# A helical minibinder against CsgG

## The starting design

The starting design is a 66-residue minibinder with two helices, modelled against the curli assembly and transport component CsgG from an unclassified Elusimicrobiota bacterium.

Target sequence: MRINKLSLLFALAFAVFFSSCATQTLVLKQGYDFSKVKRVAVLPFSGDIYSNSGQMVSEIFMKHLLGAGYNVVERNELDAIMKEYNLSKSGLMNPEQIKQLKLSGVDALVAGSITKDTPEMNLFENGYPRFVAAQAGITCRMIDVETGELLWAGSDTYDGMTQQTAFDYLAESIVRQLVRDIRNAKKIE

Starting binder: DPEDTARFVRRQQARLIEAFLEFLRENNPSEENLRIYLADFAALLARNLRKGRREIREALEEAARR

In silico complex, binder last:
Amino acid sequence: MRINKLSLLFALAFAVFFSSCATQTLVLKQGYDFSKVKRVAVLPFSGDIYSNSGQMVSEIFMKHLLGAGYNVVERNELDAIMKEYNLSKSGLMNPEQIKQLKLSGVDALVAGSITKDTPEMNLFENGYPRFVAAQAGITCRMIDVETGELLWAGSDTYDGMTQQTAFDYLAESIVRQLVRDIRNAKKIE
Amino acid sequence: DPEDTARFVRRQQARLIEAFLEFLRENNPSEENLRIYLADFAALLARNLRKGRREIREALEEAARR
């Protein structure tokens, strides 16, 4: 009976490990040749609740995309294109902005929204100090600049000790999933 | 790669723990307040552990579909 109790504990732990949560990646365009995507531009993320959050998230994504081997459009270059051709408040690009990105050799856009953005707090509740973790959530998408097609979409949430480290984890996790999804799609094709 | 995902998850969990230890050093709480902070962090760590297991599980499932 000793082995049966251990087997039950192992089976329970094994079942927990195999419980799936499929919220990381929403879409990968089937049959698309992702090897063509080399130079990317990252737009400021929409849904800013606090100043700089959308730009901060975009810069963290730029860092992780660069680390993954992409050629990432520098912020000053992107800002020049966006200023000259007016950035929409909704973060949507007009046809002139798309044209300039194509002429600059940009293969894809990375854009998205902040769905959670609660900074960490050290507050008092009923006379006792409490620590409340930072909460971060994003959705993001990759769009082919030439065709306007949605290539990939993903979303994630994370709670961390600070706002910035939570978004850093999210961006790294999402970029790692993107790279993994692309590699797996190539092996099937 | 499941192993690469596991290393990523473990690194982030270590960073979370290190950040909490630094928070404790900076705040130097009393014994009573330390217990409260530990409970708050335990809840955060539990959420992080569940997320890490899900990410590893997803990587294993993707590898199995190969």
């Amino acid at each position: 009976m000793r082995i049966n109790k251990l087997s039950l504990l192992f089976a329970l732990a094994f079942a927990v490990f195999f419980s799936s949560c499929a919220t990381q990646t929403l879409v990968l365009k089937q049959g698309y040749d992702f090897s063509k995507v080399k130079r990317v531009a990252v737009l400021p993320f929409s849904g800013d609740i606090y100043s700089n959050s959308g730009q901060m998230v975009s810069e963290i994504f730029m860092k992780h995309l660069l680390g993954a081997g992409y050629n990432v459009v520098e912020r000053n270059e992107l800002d020049a294109i966006m200023k000259e051709y007016n950035l929409s408040k909704s973060g949507l690009m007009n046809p002139e902005q798309i044209k300039q990105l194509k002429l600059s050799g940009v293969d894809a856009l990375v854009a998205g929204s902040i769905t959670k953005d609660t900074p960490e707090m050290n507050l008092f509740e009923n006379g006792y100090p409490r620590f409340v973790a930072a909460q971060a959530g994003i959705t993001c998408r990759m769009i082919d600049v030439e065709t306007g097609e949605l290539l990939w979409a993903g979303s994630d949430t994370y709670d961390g000790m600070t706002q910035q480290t939570a978004f850093d984890y999210l961006a790294e996790s999402i970029v790692r999933q993107l790279v993994r999804d692309i590699r797996n799609a190539k092996k099937i094709e | 790669d499941p192993e690469d995902t596991a290393r990523f998850v473990r690194r982030q969990q270590a960073r979370l723990i290190e950040a909490f230890l630094e928070f404790l050093r900076e705040n130097n709480p009393s014994e009573e307040n330390l217990r409260i902070y530990l409970a708050d962090f335990a809840a955060l760590l539990a959420r992080n552990l569940r997320k890490g297991r899900r990410e590893i599980r997803e990587a294993l499932e993707e590898a199995a579909r190969r």

Helix 1 crosses a target helix bearing Tyr169, Glu172 and Arg176, then passes over the target's Met161. Helix 2 runs back along the target's strands, from Tyr128 and Phe131 to Asp156 and Tyr158. All structures and effects described here are computed, and none has been measured experimentally. Each round mutates the current lead, the best binder so far.

## The strand face and neighbouring loops

In round 1, the sequence containing arginine 11 to serine, phenylalanine 20 to tyrosine and glutamate 32 to glutamine is predicted to bind more loosely. Ser11 gives up a salt bridge to target Glu172, and Gln32 loses a hydrogen bond and most of its contact with target Tyr128. Tyr20 still rests on target Met161. The lost polar contacts are plausible causes, but no mutation is isolated.

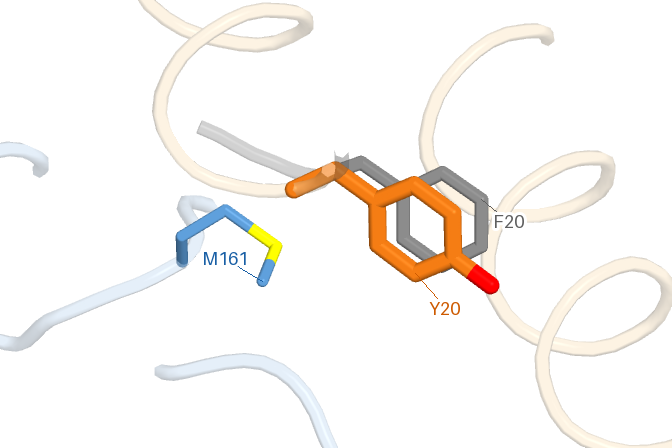
Phenylalanine 20 to tyrosine beside target Met161, with the old side chain gray, the new one orange and target residues blue. Throughout, dashed lines are the polar contacts of just the one model drawn; some don't hold up in repeat predictions, and the text doesn't count them.

Round 2 introduces asparagine 27 to glutamine, which should make binding tighter. Both amides hydrogen-bond to target Asn122, and binder Tyr37 stops packing against target Arg130, so the contacts do not explain the gain. This variant becomes the current lead.

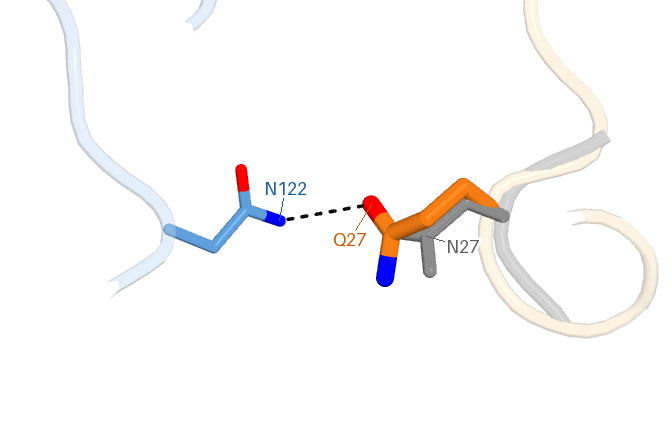
Asparagine 27 to glutamine beside target Asn122.

In the phenylalanine 41 to leucine variant of round 3, the modelled association is weaker than in the current lead. The ring touches target Met161, whereas the smaller leucine makes no steady contact. Binder Leu44 also loses target Gly160 and Met161, suggesting that the ring supports the surrounding hydrophobic cluster.

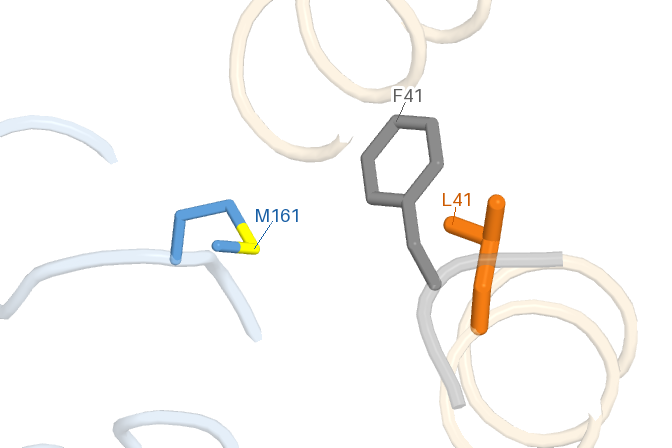
Phenylalanine 41 to leucine beside target Met161.

With aspartate 4 to glutamate, arginine 47 to tyrosine and glutamate 61 to methionine in round 4, the binder is predicted to bind far worse. In the current lead, Asp4 pairs with target Arg176 and Arg47 with target Asp159, while Glu61 has no steady partner. The variant cannot be placed reliably on the target, so its contacts and the responsible mutation remain unknown.

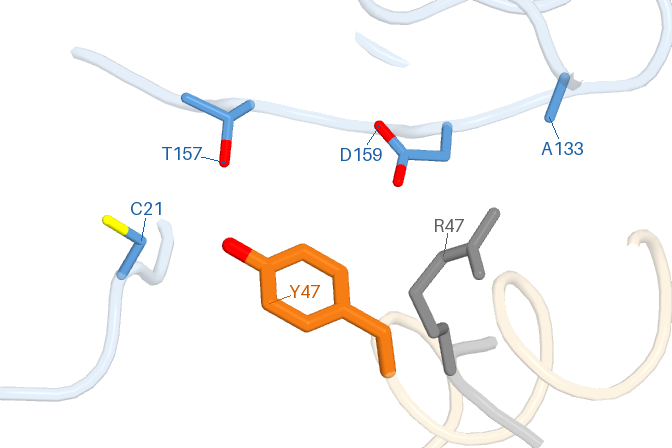
Arginine 47 to tyrosine, overlaid on the earlier pose, with target Cys21, Ala133, Thr157 and Asp159.

In round 5, the sequence containing leucine 44 to phenylalanine is predicted to bind much more loosely. Both side chains sit against target Ala133, Asp159, Gly160 and Met161, though binder Arg15 loses a salt bridge to target Asp168. The ring may be too bulky for a site so close to the target's backbone. The current lead keeps leucine.

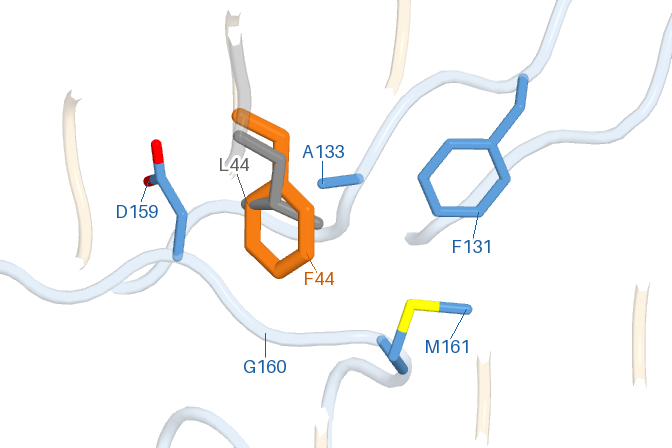
Leucine 44 to phenylalanine among target Phe131, Ala133, Asp159, Gly160 and Met161.

## Helix 1 and the target's helix

Adding glutamine 12 to arginine in round 6 should tighten binding. Glutamine contacts target Tyr169 and hydrogen-bonds to target Glu172. Arginine gives up that bond but spans target Tyr158 and Tyr169, while binder Arg15 also settles on Tyr169. Its long chain and flat, charged tip probably suit these aromatic rings. The mutation is carried forward.

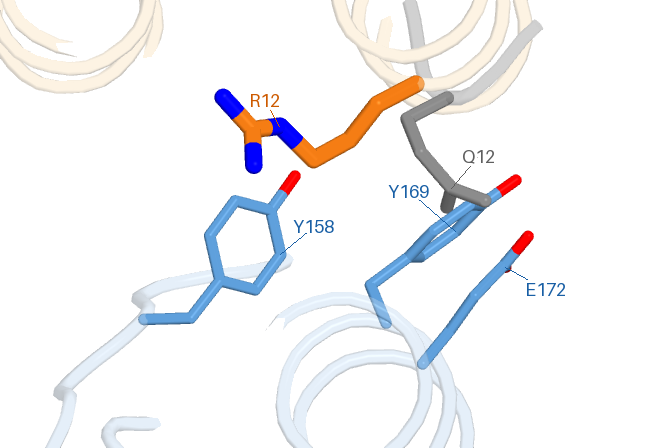
Glutamine 12 to arginine with target Tyr158, Tyr169 and Glu172.

In round 7's variant, combining alanine 6 to valine, leucine 16 to glutamate and arginine 66 to glutamine, the computed association is stronger than in the current lead. Where Leu16 touches only target Gly160, Glu16 also contacts target Tyr158, Met161 and Tyr169, hydrogen-bonding to Tyr158 and the Met161 backbone. Gln66 replaces a like-charge approach to target Lys187 with hydrogen bonds to it and to target Asn184. Position 6 has no steady contact either way. Credit cannot be divided among the three mutations, and all enter the current lead.

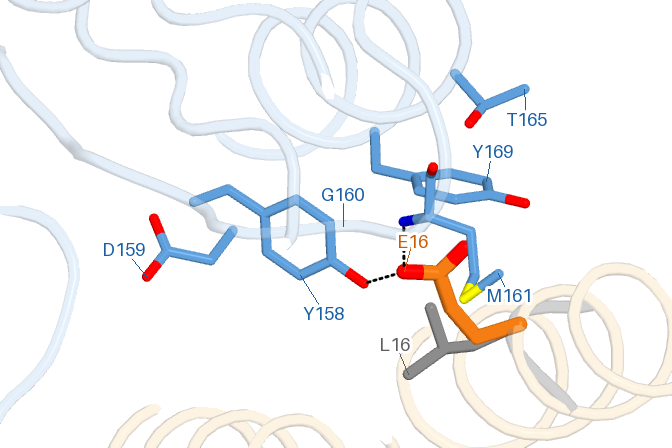
Leucine 16 to glutamate with target Tyr158, Gly160, Met161 and Tyr169.

As for phenylalanine 8 to leucine in round 8, the binder is expected to bind worse. Phenylalanine covers target Glu172, Ser173 and Arg176, but leucine misses Ser173, and binder Asp4 loses its salt bridge to Arg176. Although binder Arg12 gains polar contacts, leucine seems to fit this stretch of helix less well.

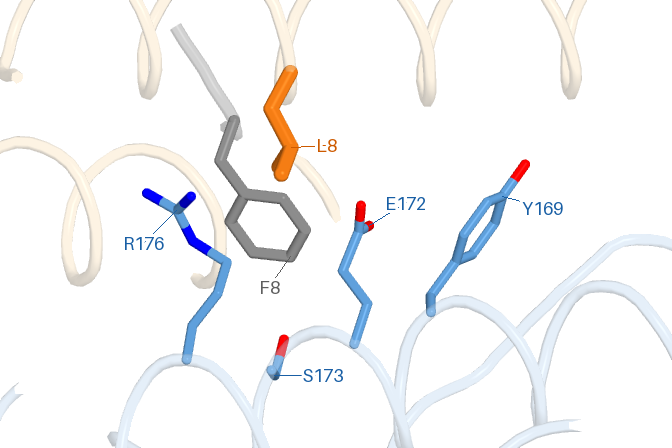
Phenylalanine 8 to leucine against target Tyr169, Glu172, Ser173 and Arg176.

In round 9, the sequence containing arginine 12 to methionine, lysine 51 to arginine and glutamine 66 to glutamate is predicted to bind about as tightly as the current lead. The pose shifts, and Met12 trades target Tyr158 for Asp168 while keeping Tyr169. Arg51 preserves lysine's salt bridge to target Asp156 and adds target Tyr169 and Ser173. Glu66 exchanges hydrogen bonds for a salt bridge to target Lys187. Gains and losses may cancel, and none of these mutations is kept.

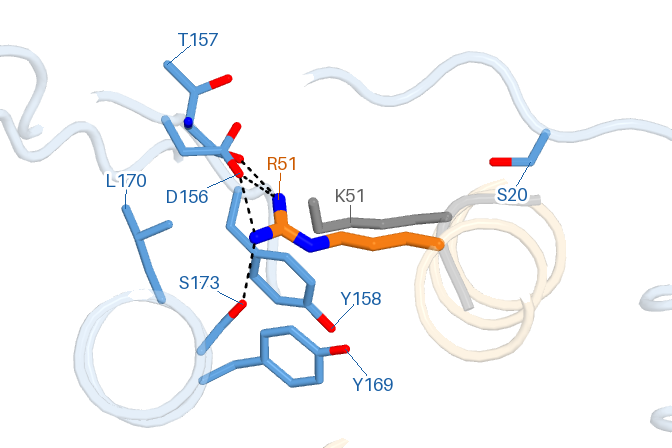
Lysine 51 to arginine with target Asp156, Thr157, Tyr158, Tyr169 and Ser173.

## Helix 2 and the aromatic contacts

Round 10 introduces tyrosine 37 to glutamate, which should make binding much weaker. Tyrosine hydrogen-bonds to target Asn122 and lies against target Pro129 and Phe131. Glutamate instead touches target Tyr128 and bonds to the Phe131 backbone, which apparently cannot replace the ring's nonpolar surface and its hydroxyl's reach.

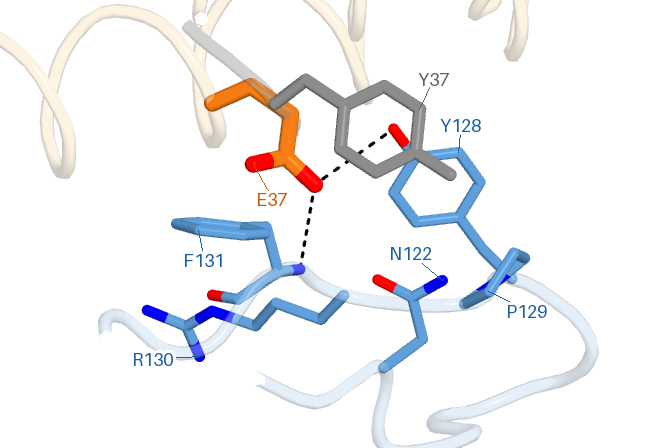
Tyrosine 37 to glutamate with target Asn122, Tyr128, Pro129 and Phe131.

In the glutamate 55 to aspartate variant of round 11, the modelled association is far weaker than in the current lead. Glutamate touches target Ala22 and sits near the like-charged target Asp156. The shorter aspartate has no steady contact, and binder Glu16 loses its hold on target Tyr158. With charge unchanged, reach may matter, though the contacts hardly account for so large a drop.

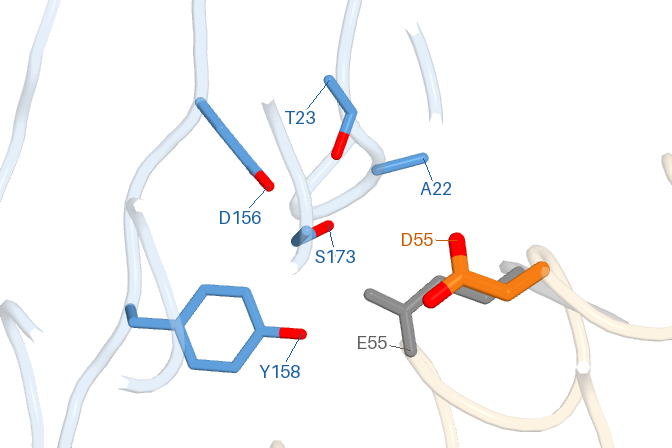
Glutamate 55 to aspartate near target Ala22, Asp156 and Tyr158.

As for phenylalanine 8 to tryptophan in round 12, the binder is predicted to bind worse. Tryptophan covers the same target residues and adds a hydrogen bond to target Glu172, but binder Arg11 loses its salt bridge to that residue. Since leucine also scores below phenylalanine here, the site appears to prefer a medium-sized ring.

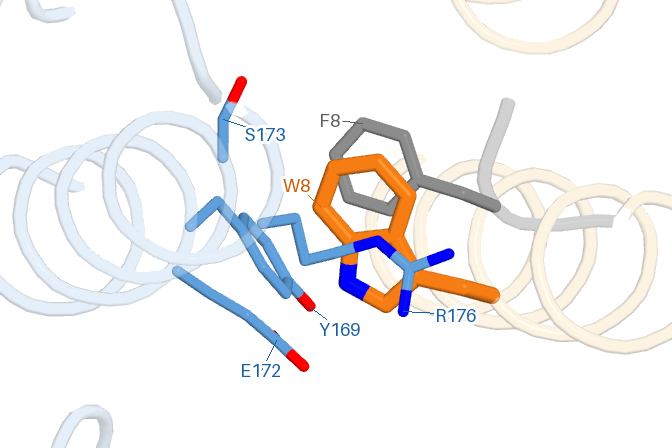
Phenylalanine 8 to tryptophan against target Tyr169, Glu172, Ser173 and Arg176.

In round 13, the sequence containing arginine 47 to methionine binds with essentially unchanged predicted tightness. Methionine packs against target Asp159 in place of the salt bridge, suggesting that the charge pair adds little over simple contact. Arginine stays in the current lead.

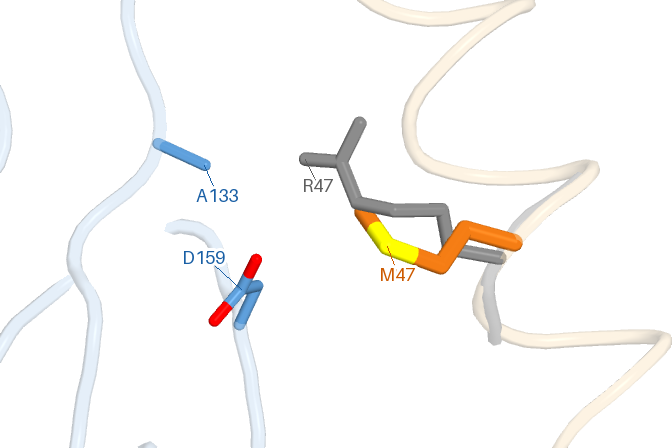
Arginine 47 to methionine with target Ala133 and Asp159.

Adding leucine 38 to glycine in round 14 should leave binding about the same. Neither residue contacts the target steadily, which probably explains the indifference, although glycine generally destabilizes helices. The mutation is not adopted.

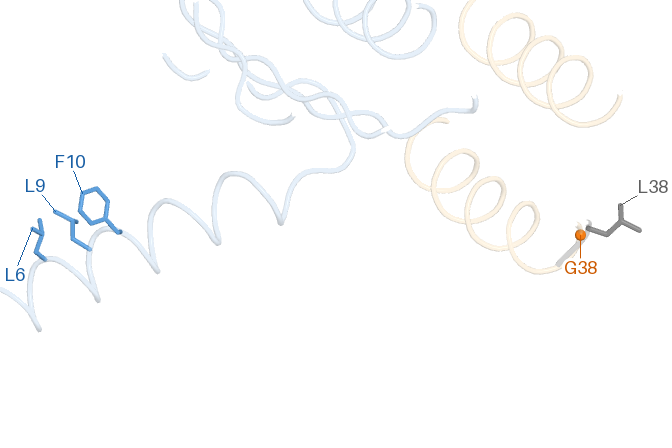
Leucine 38 to glycine, shown with target Leu6, Leu9 and Phe10.

In round 15's arginine 54 to phenylalanine variant, the computed association is weaker than in the current lead. Arginine lies along target Cys21 and Ala22, whereas the ring finds no steady partner, and binder Glu16 loses target Tyr158 and Tyr169. A long, flexible side chain may follow this target loop more easily.

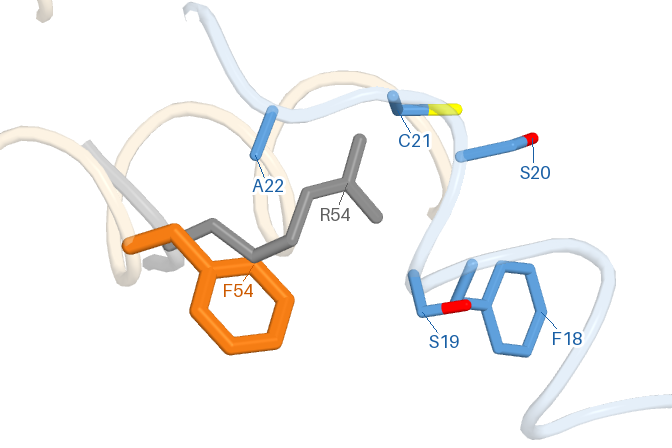
Arginine 54 to phenylalanine beside the target loop from Ser19 to Ala22.

With phenylalanine 23 to alanine in round 16, the binder is expected to bind far worse. The ring spans target Asn122, Phe131 and Met161, while alanine only grazes Met161. The truncation probably leaves a gap in the hydrophobic cluster.

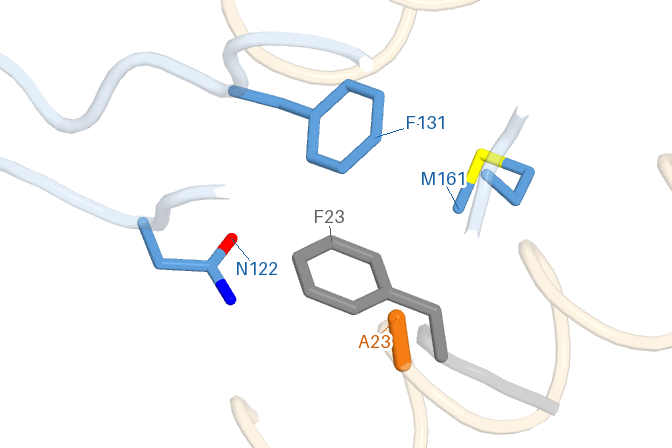
Phenylalanine 23 to alanine with target Asn122, Phe131 and Met161.

## Along the target's helix

In round 17, the sequence containing glutamate 62 to valine is predicted to bind about as tightly as before. Glutamate forms a salt bridge with target Arg180 and a hydrogen bond with target Asn184, but lies near the negative target Asp181. Valine simply packs against Arg180 and Asn184, perhaps shedding attraction and repulsion in similar measure. The current lead is unchanged.

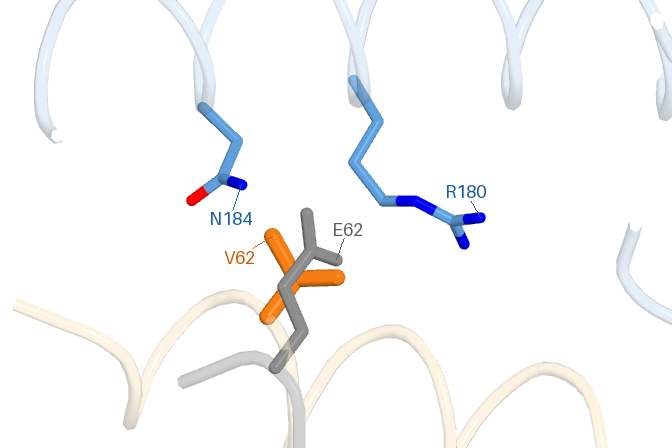
Glutamate 62 to valine with target Arg180 and Asn184.

Adding arginine 12 to leucine in round 18 should weaken binding greatly. Leucine retains target Tyr169 but loses target Tyr158, the pose shifts, and binder Glu16 also leaves Tyr158. Methionine loses those contacts too in round 9 without a net cost, though other mutations may compensate there. Leucine's shorter, branched shape may be the added difficulty.

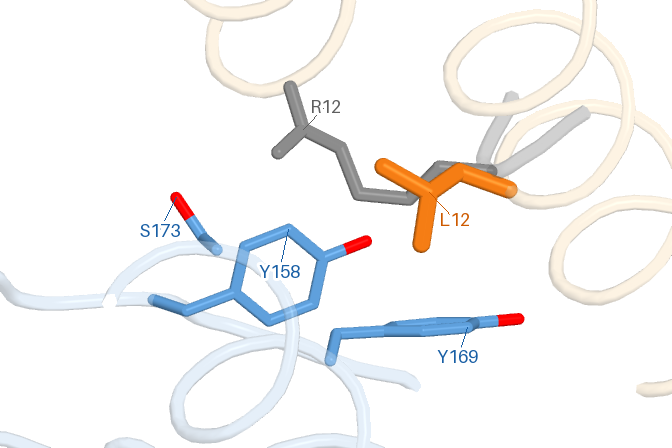
Arginine 12 to leucine with target Tyr158, Tyr169 and Ser173.

## The assembled interface

The best design is the lead from round 7. It carries alanine 6 to valine, glutamine 12 to arginine, leucine 16 to glutamate, asparagine 27 to glutamine and arginine 66 to glutamine. Its interface is modelled with confidence, and its predicted binding is far better than that of the start.

Final binder: DPEDTVRFVRRRQAREIEAFLEFLREQNPSEENLRIYLADFAALLARNLRKGRREIREALEEAARQ

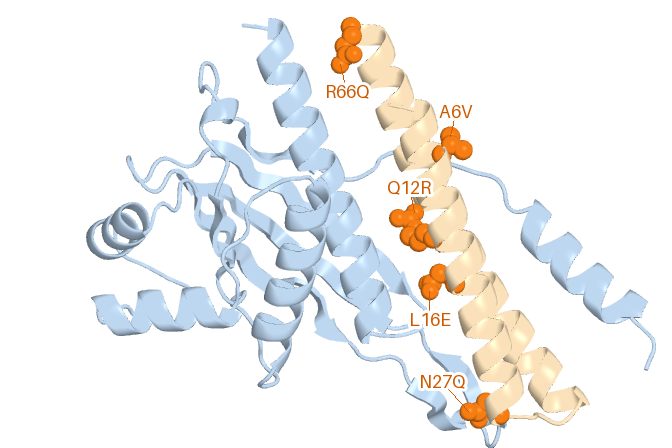
The final complex, with the target pale blue, the binder pale orange and side chains that differ from the start as orange spheres.

The predictions favor a closely fitted hydrophobic cluster around target Phe131 and Met161, with binder rings at 23 and 41, tyrosine at 37 and leucine at 44. Along the target's helix, they favor phenylalanine at 8 and arginine at 12, the latter spanning target Tyr158 and Tyr169. Glutamine is preferred to asparagine at 27, and the longer Arg54 and Glu55 to their tested replacements beside target Ala22. Binder Glu16 and Gln66 supply hydrogen bonds, but are supported only as part of a combined change.

Binder positions 38, 47 and 62 tolerate the single substitutions tried. The predictions argue against shrinking or removing the rings at 8, 23, 37 and 41, enlarging the side chains at 8 or 44, placing leucine at 12, or shortening the acid at 55.